# Side-chain replacements in a nanobody against a RelE/ParE family toxin

The target is a type II toxin-antitoxin system RelE/ParE family toxin from Hymenobacter.

Target sequence: MVQVRWTSGAPEELAQVRDYARQLSPKYAEQLIERLIERTDALVNFIRLGRIVPEYGDAAVRELLDGRYRIMYEIVSEERVDIIHIHSTAKPLPDRE

Starting nanobody, numbered sequentially along the chain: QVQLQESGGGLVQAGGSLRVSCAASGRVSSAYIMAWFRQAPGKEREFLAAMEFLGDSEYGDSVRGRFTISRDYAKNSVDLQLDGLRPEDTAVYYCAAGRNYRSVLRPDEVAYWGQGTQVTVSS

Structure prediction before any mutation:
């Protein structure tokens, strides 16, 4: 069974998304965060579901797209993926860690 | 398919401290709300604490100020620090997980239970 883990940076980035969305609507923020988290559930079964991140060119670094948000993850092994960034398409991609 | 594994239970003297841990594995993503309950013999399971994925925590009235819940995202685990223990805190402590972002989980809404770890507080 594939384990999906969040790095210490990705939870903070998701919290930033939540805080920004709350300025528009607390209800919208709740729905958005739930949806982004639920998108990662598919990785439990399909670690290569996301496309290769074009900026990095590494087959182990992939992303799921949900509206304007990129959910970036790393395939650590066949049984583990790490969620490494939650990123808005309007912002420059940070350097790899 | 989902496994919650508690650890850290044991025997401790009144006024002492103990830390219990719960690790989640299998299909449970690290995004689940994770919680602790306890059950003393002949009583219903009692809510102790919950931690939402993004850091909000809730505590039952009987343990507020004495117990502290914390989460390790990378390990997909939650710990409950038990301070100021009393004999009435003696119970089996259960880890629980749910998919909903509620501030408090009810026993009948829990999606996954651990097998429990015994905490015994002597006089």
């Amino acid at each position: 069974m594939v384990q999906v883990r969040w790095t210490s940076g990705a939870p903070e980035e998701l919290a930033q998304v939540r805080d920004y969305a709350r300025q528009l609507s607390p209800k919208y923020a709740e729905q958005l965060i739930e949806r982004l988290i639920e998108r990662t559930d598919a990785l439990v079964n399909f670690i290569r579901l996301g496309r290769i991140v074009p900026e990095y060119g590494d087959a182990a670094v992939r992303e799921l797209l949900d509206g304007r948000y990129r959910i970036m993850y790393e395939i650590v092994s066949e049984e583990r993926v790490d969620i490494i960034h939650i990123h808005s398409t309007a912002k420059p991609l940070p350097d790899r860690e | 398919q989902v496994q919650l594994q508690e650890s850290g239970g044991g025997l401790v003297q009144a006024g002492g401290s103990l830390r219990v841990s719960c690790a989640a594995s299998g299909r449970v993503s690290s995004a689940y709300i994770m919680a602790w309950f306890r059950q003393a013999p002949g009583k219903e399971r009692e809510f102790l604490a919950a931690m939402e994925f993004l850091g909000d925590s809730e505590y039952g009235d009987s343990v507020r100020g004495r117990f502290t819940i914390s989460r390790d995202y990378a390990k997909n685990s939650v710990d409950l620090q038990l301070d100021g223990l009393r004999p009435e805190d003696t119970a089996v402590y259960y880890c629980a997980a749910g998919r909903n972002y509620r501030s408090v989980l009810r026993p009948d809404e829990v999606a996954y239970w651990g097998q429990g770890t015994q905490v015994t507080v002597s006089s």

All structures and binding outcomes here are computer predictions, not measurements.

## p.Phe53Leu

The first candidate makes p.Phe53Leu in the nanobody's CDR2 loop and ranks lower than the starting design, which remains the incumbent. Phe53 rests against the target's Trp6, Leu14 and Ile37. Leucine is also hydrophobic, but may fill that space less well in this arrangement. The candidate has no reliable pose to confirm it.

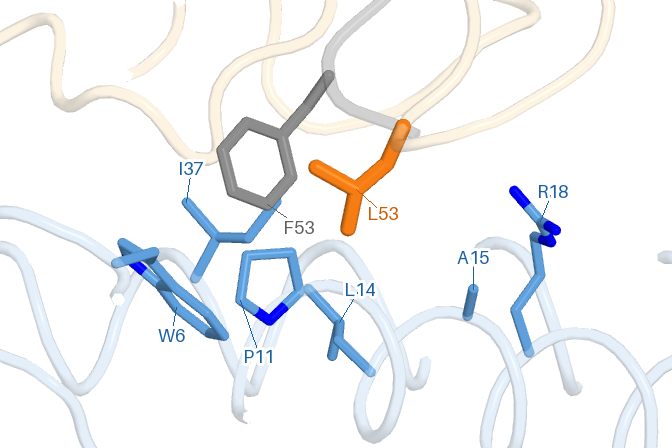
The p.Phe53Leu site, with the old side chain in gray, the new one in orange and target residues, including Trp6, Leu14 and Ile37, in blue. Dashes in these pictures mark polar contacts in a single prediction; the text counts only contacts that most of the models share.

## p.Arg27Thr, p.Phe53Ile and p.Leu54Gln

Combining p.Arg27Thr in CDR1 with p.Phe53Ile and p.Leu54Gln makes predicted binding much weaker. In the incumbent, Arg27 touches target Met1, Phe53 covers the hydrophobic patch, and Leu54 lies against target Leu14 and Arg18. Losing a ring while making its neighbor polar could erode that packing, but the new contacts are uncertain and the three effects cannot be separated.

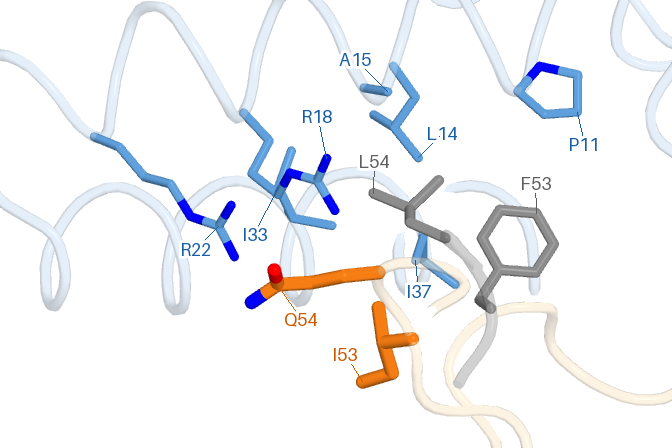
Replacements p.Leu54Gln and p.Phe53Ile, laid onto the incumbent's pose near target Leu14, Arg18 and Ile37.

## p.Leu54Tyr

On its own, p.Leu54Tyr is disfavored by the calculation. Leucine meets target Leu14 and Arg18 on a helix, where tyrosine's longer, rigid side chain may be harder to accommodate. Its actual placement is unresolved.

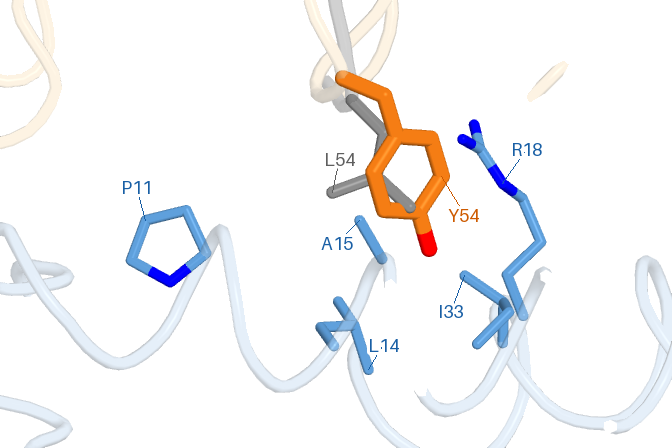
The p.Leu54Tyr site with target Leu14, Ala15 and Arg18.

## p.Phe53Leu, p.Asp56Glu and p.Ser57Thr

A candidate with p.Phe53Leu, p.Asp56Glu and p.Ser57Thr, all in CDR2, ranks worse. Neither Asp56 nor Ser57 has a consistent partner on the target in the incumbent, and no dependable pose emerges afterward. The two conservative changes apparently do not offset the loss of the Phe53 ring.

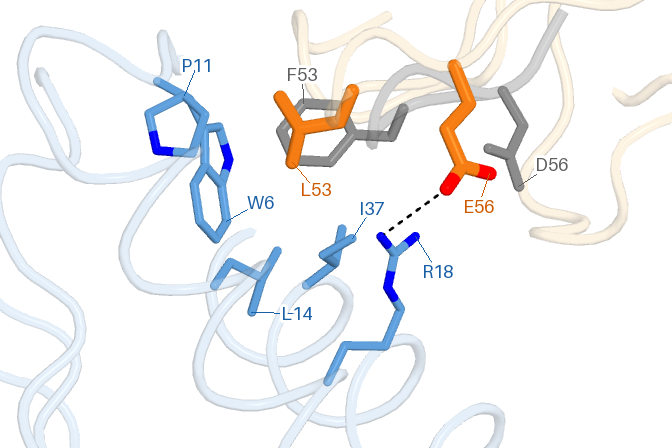
Replacements p.Phe53Leu and p.Asp56Glu with target Trp6, Leu14, Arg18 and Ile37.

## p.Leu54Glu

Next, p.Leu54Glu is computed to be strongly unfavorable. Glutamate could in principle pair with target Arg18, but the leucine it replaces also contacts target Leu14. The cost of putting a charge against that nonpolar surface is a plausible explanation, though the candidate cannot be placed with confidence.

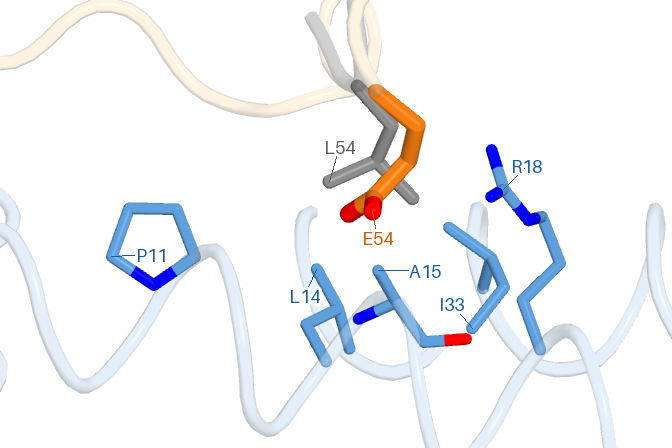
Replacement p.Leu54Glu, overlaid on the incumbent's pose beside target Leu14 and Arg18.

## p.Arg27His and p.Phe53Leu

With p.Arg27His and p.Phe53Leu together, the design ranks far lower. Both the side chain touching target Met1 and the one covering target Trp6, Leu14 and Ile37 become shorter, and the docking is uncertain. The drop is larger than with p.Phe53Leu alone, suggesting that histidine adds a cost in this setting.

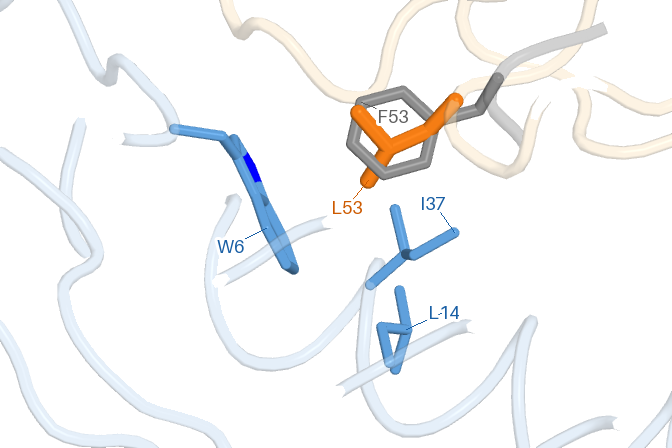
The p.Phe53Leu site with target Trp6, Leu14 and Ile37.

## p.Phe53Tyr

Predicted binding is much weaker with p.Phe53Tyr. The only addition is a hydroxyl on the ring that faces target Trp6, Leu14 and Ile37. Burying a polar group without a hydrogen-bond partner is costly, which may be the problem here, although there is no trustworthy pose to inspect.

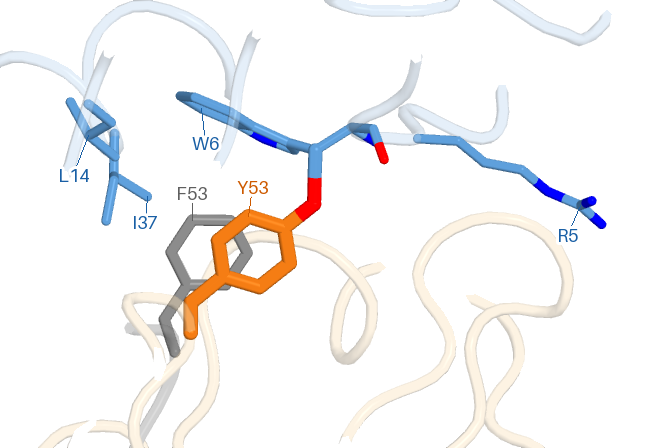
Replacement p.Phe53Tyr beside target Arg5, Trp6, Leu14 and Ile37.

## p.Gly26Ser, p.Ser30Tyr and p.Arg99Ser

The trio of p.Gly26Ser, p.Ser30Tyr and p.Arg99Ser is heavily disfavored by the calculation. The incumbent's Gly26 only grazes target Met1 and Val2, but Ser30 hydrogen-bonds to target Trp6, and Arg99 in CDR3 forms a salt bridge with target Asp41. Adding bulk at 30 and removing charge at 99 could undo both polar links. The resulting geometry is unclear, as is each replacement's share.

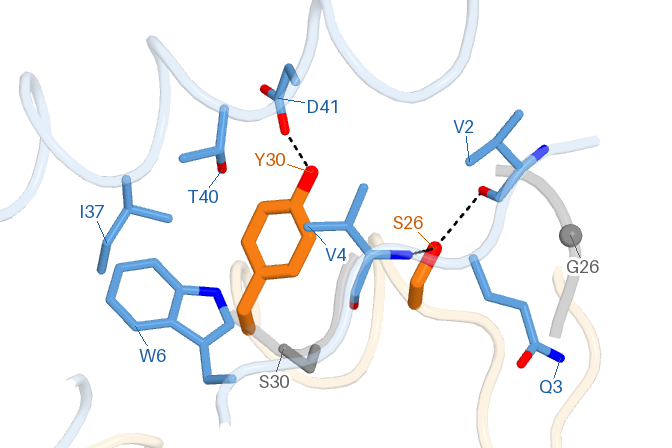
Replacements p.Ser30Tyr and p.Gly26Ser with target residues including Val2, Trp6 and Asp41.

## p.Arg27His, p.Val28Thr and p.Phe53Leu

The candidate carrying p.Arg27His, p.Val28Thr and p.Phe53Leu ranks higher, and all three replacements enter the new incumbent.

The nanobody settles into a different position. Where Val28 had no lasting contact, Thr28 hydrogen-bonds to target Trp6, nestles against Trp6 and Ile37, and makes a backbone hydrogen bond to Asp41. Binder residue 27 moves from target Met1 to Asp41 and Val44, while Leu53 keeps target Trp6 and Ile37 but gives up Leu14.

Elsewhere, binder Ser29 gains a backbone hydrogen bond to target Asp41, Tyr32 takes over from Ala31 against target Ile37, and Glu52 forms a salt bridge with target Arg18.

Only p.Val28Thr distinguishes this candidate from the earlier pair that ranked far lower, so it makes the difference in this background. Threonine is shaped like valine, with a hydroxyl in place of one methyl. Its ability to both pack and hydrogen-bond probably supports a pose in which leucine suffices at 53.

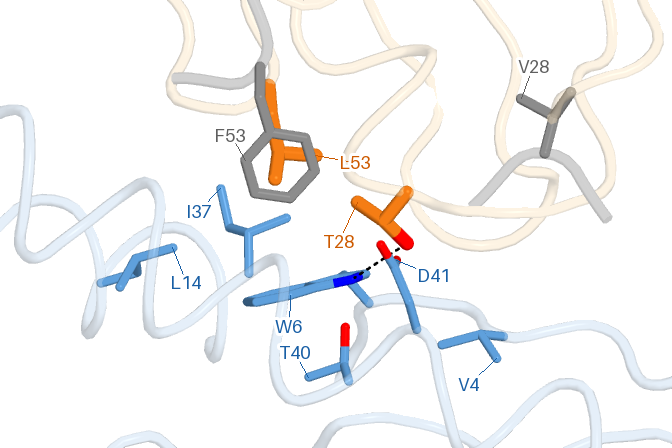
Replacements p.Phe53Leu and p.Val28Thr with target Trp6, Leu14, Ile37 and Asp41.

## p.Ser57Thr

Adding p.Ser57Thr leaves predicted binding essentially unchanged, and the incumbent keeps serine. Neither side chain engages the target consistently, so the extra methyl group seems to have little to act on.

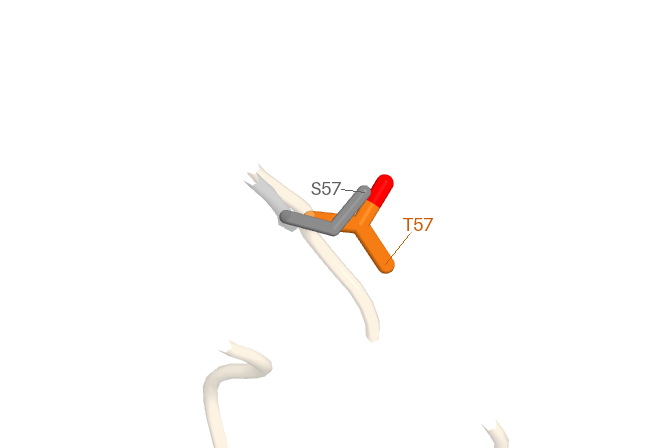
The p.Ser57Thr site, with no target residue close enough to draw.

## p.Tyr32Leu, p.Leu54Phe and p.Arg99Tyr

Together, p.Tyr32Leu, p.Leu54Phe and p.Arg99Tyr rank far worse. In the incumbent, Tyr32 leans on target Ile37, Leu54 meets target Leu14, Ala15 and Arg18, and Arg99 now pairs with target Glu34 and Glu38. The candidate reshapes two packing residues and removes a complementary charge. Any of these could matter, and no convincing pose is available to help.

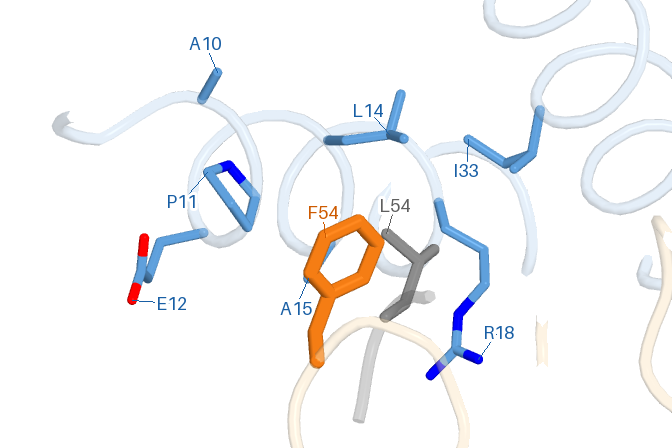
Replacement p.Leu54Phe near target Pro11, Leu14, Ala15 and Arg18.

## p.Leu53Glu and p.Asp56Met

The pair p.Leu53Glu and p.Asp56Met is computed to be very unfavorable. The incumbent's Leu53 sits against target Trp6 and Ile37, while Asp56 now forms a salt bridge with target Arg18. The new contacts are unresolved, but both changes look mismatched: one brings charge to a hydrophobic patch, and the other takes it out of an ion pair.

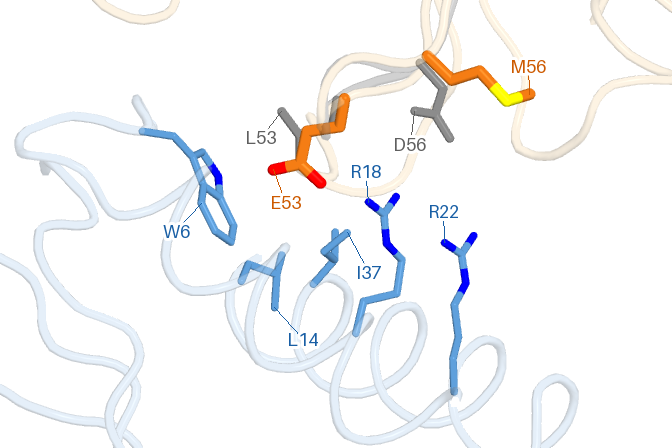
Replacements p.Leu53Glu and p.Asp56Met, laid onto the incumbent's pose with target Trp6, Arg18 and Ile37.

## p.Gly26Tyr, p.Tyr32Arg and p.Glu52Arg

Introducing p.Gly26Tyr, p.Tyr32Arg and p.Glu52Arg gives far weaker predicted binding. Gly26, which brushes target Met1 and Val44, becomes bulky. One arginine replaces the ring on target Ile37, and the other replaces an acidic partner of target Arg18. Crowding, lost packing and charge repulsion are all possible, with no reliable pose to distinguish them.

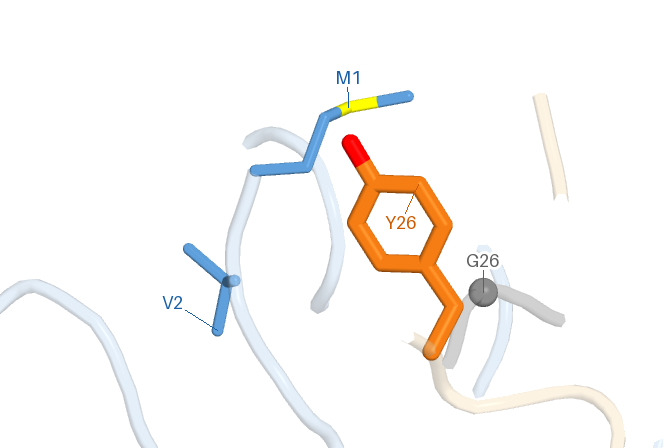
Replacement p.Gly26Tyr beside target Met1 and Val2.

## p.Ile33Ala and p.Tyr101Trp

Pairing p.Ile33Ala in CDR1 with p.Tyr101Trp in CDR3 is favored by the calculation, and both are carried forward. Neither binder position holds a steady contact with the target before or after the change. The contacts therefore do not explain the gain, and neither replacement can be credited alone.

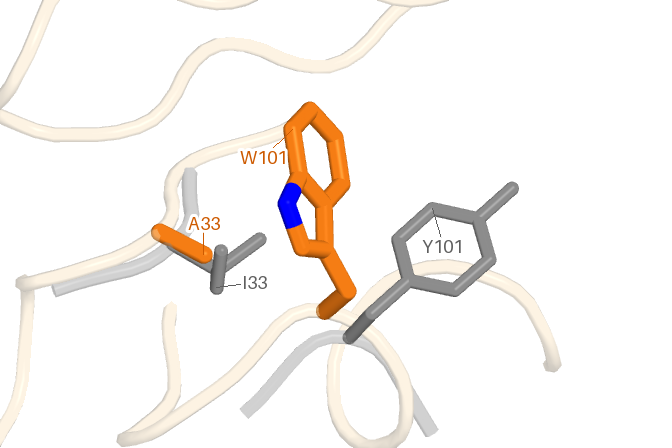
Replacements p.Ile33Ala and p.Tyr101Trp, with no target residue near enough to show.

## p.Glu52Asn

With p.Glu52Asn in CDR2, the candidate ranks better and becomes the incumbent. Glu52's salt bridge to target Arg18 disappears, and asparagine makes no stable contact in return, so the contacts alone do not account for the result. Binder Asp56 still pairs with Arg18. Perhaps a second acid nearby costs more in repulsion or lost hydration than it contributes.

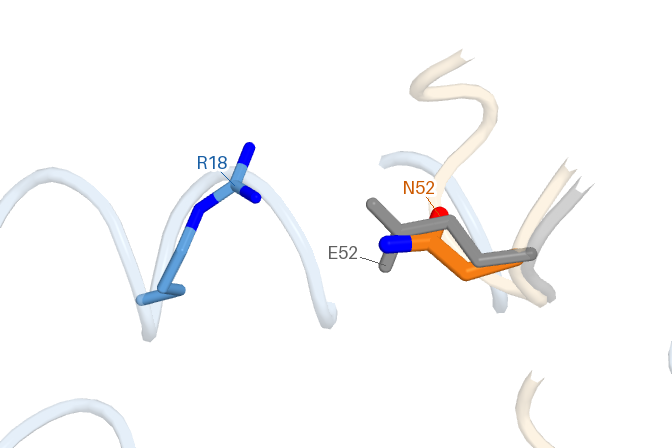
The p.Glu52Asn site with target Arg18.

## p.Tyr32His, p.Leu54Val and p.Asp56Gly

A candidate combining p.Tyr32His, p.Leu54Val and p.Asp56Gly ranks much lower. Smaller residues replace the tyrosine on target Ile37 and the leucine on target Leu14, Ala15 and Arg18, while glycine removes the remaining salt bridge to Arg18. Several supports may weaken at once, though the candidate's placement is uncertain.

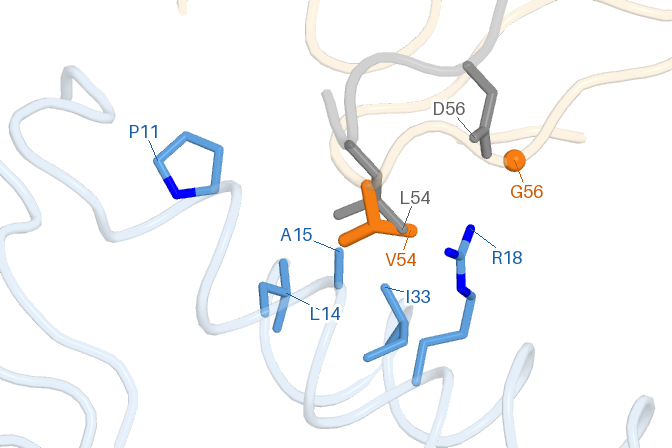
Replacements p.Leu54Val and p.Asp56Gly with target Leu14, Ala15 and Arg18.

## p.Leu53His

The single replacement p.Leu53His is strongly disfavored by the calculation. Leucine touches both Trp6 and Ile37 on the target, whereas histidine retains only Trp6. Its polar ring appears poorly suited to this hydrophobic patch, in keeping with the earlier tyrosine and glutamate candidates.

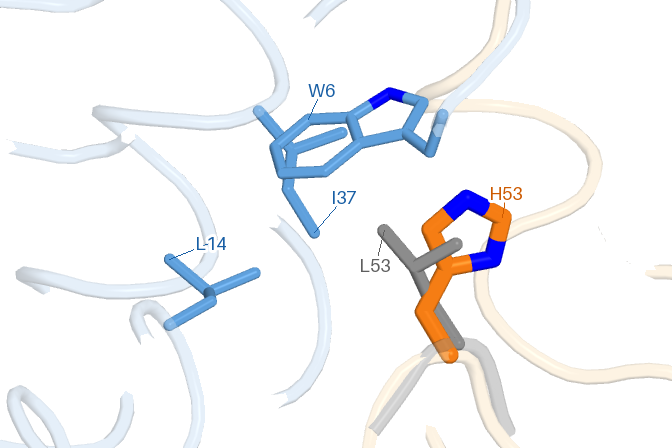
Replacement p.Leu53His beside target Trp6, Leu14 and Ile37.

## p.His27Arg, p.Thr28Phe and p.Tyr32Leu

Predicted binding is far weaker with p.His27Arg, p.Thr28Phe and p.Tyr32Leu, so the incumbent stands. The pose moves, and binder residue 27 returns to target Met1. Phe28 takes its place against target Asp41 and Val44 but lacks threonine's hydrogen bonds. Leu32 does not keep the contact with target Ile37, and Ser29 loses its hold on target Glu38 and Asp41.

New contacts do appear: Leu53 with target Pro11, Leu54 with target Ile33, and a salt bridge from Arg99 to target Asp41. They apparently cannot make up for the disrupted CDR1 network.

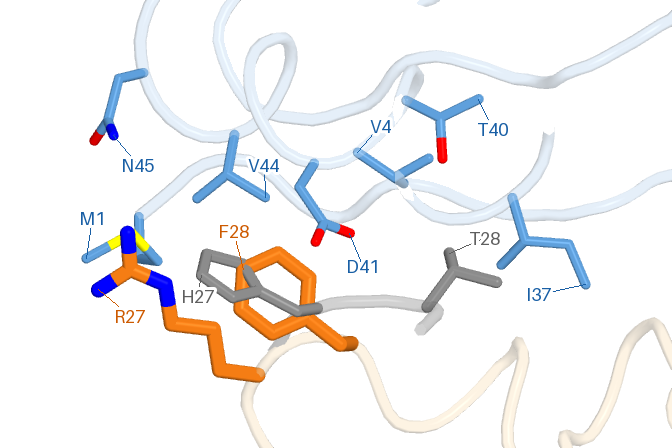
Replacements p.Thr28Phe and p.His27Arg with target Met1, Ile37, Asp41 and Val44.

## The best design and what this target wants

The best design carries p.Arg27His, p.Val28Thr, p.Ile33Ala, p.Glu52Asn, p.Phe53Leu and p.Tyr101Trp. It ranks far higher than the starting nanobody, and its interface is predicted with confidence.

Its sequence is: QVQLQESGGGLVQAGGSLRVSCAASGHTSSAYAMAWFRQAPGKEREFLAAMNLLGDSEYGDSVRGRFTISRDYAKNSVDLQLDGLRPEDTAVYYCAAGRNWRSVLRPDEVAYWGQGTQVTVSS

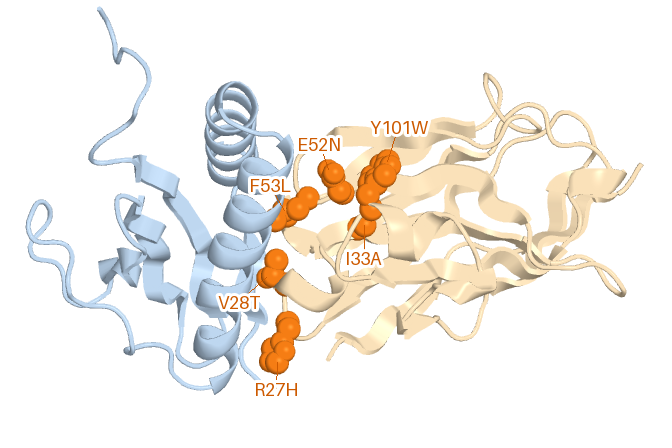
The whole complex, with the target in pale blue, the binder in pale orange and side chains that differ from the start as orange spheres.

The predictions favor a CDR1 that combines packing with hydrogen bonds around target Trp6, Ile37 and Asp41. The clearest evidence is for a small, hydroxyl-bearing threonine at binder position 28. Around it, His27 rests on target Asp41 and Val44, Ser29 hydrogen-bonds to Asp41, and aromatic Tyr32 covers Ile37.

In CDR2, they favor nonpolar side chains at 53 and 54. Position 53 faces target Trp6 and Ile37, with phenylalanine preferred in the starting pose and leucine serving alongside Thr28. Position 54 suits leucine against target Leu14, Ala15 and Arg18, and every candidate that changes it ranks lower.

The favored design also keeps two complementary charges, Asp56 for target Arg18 and Arg99 for target Glu38, with neutral asparagine preferred over glutamate at 52. In the framework, Tyr73 contacts target Pro11 and Ala74 makes a backbone hydrogen bond to target Arg5. Binder Ala33 and Trp101 are favored as a pair, for reasons the contacts do not reveal.

The calculations argue against polar groups at 53 and against an acid or a large ring at 54. Candidates that put a bulky ring at 28, replace Tyr32, or remove the charge at 56 or 99 are also disfavored, although those warnings all come from combined replacements.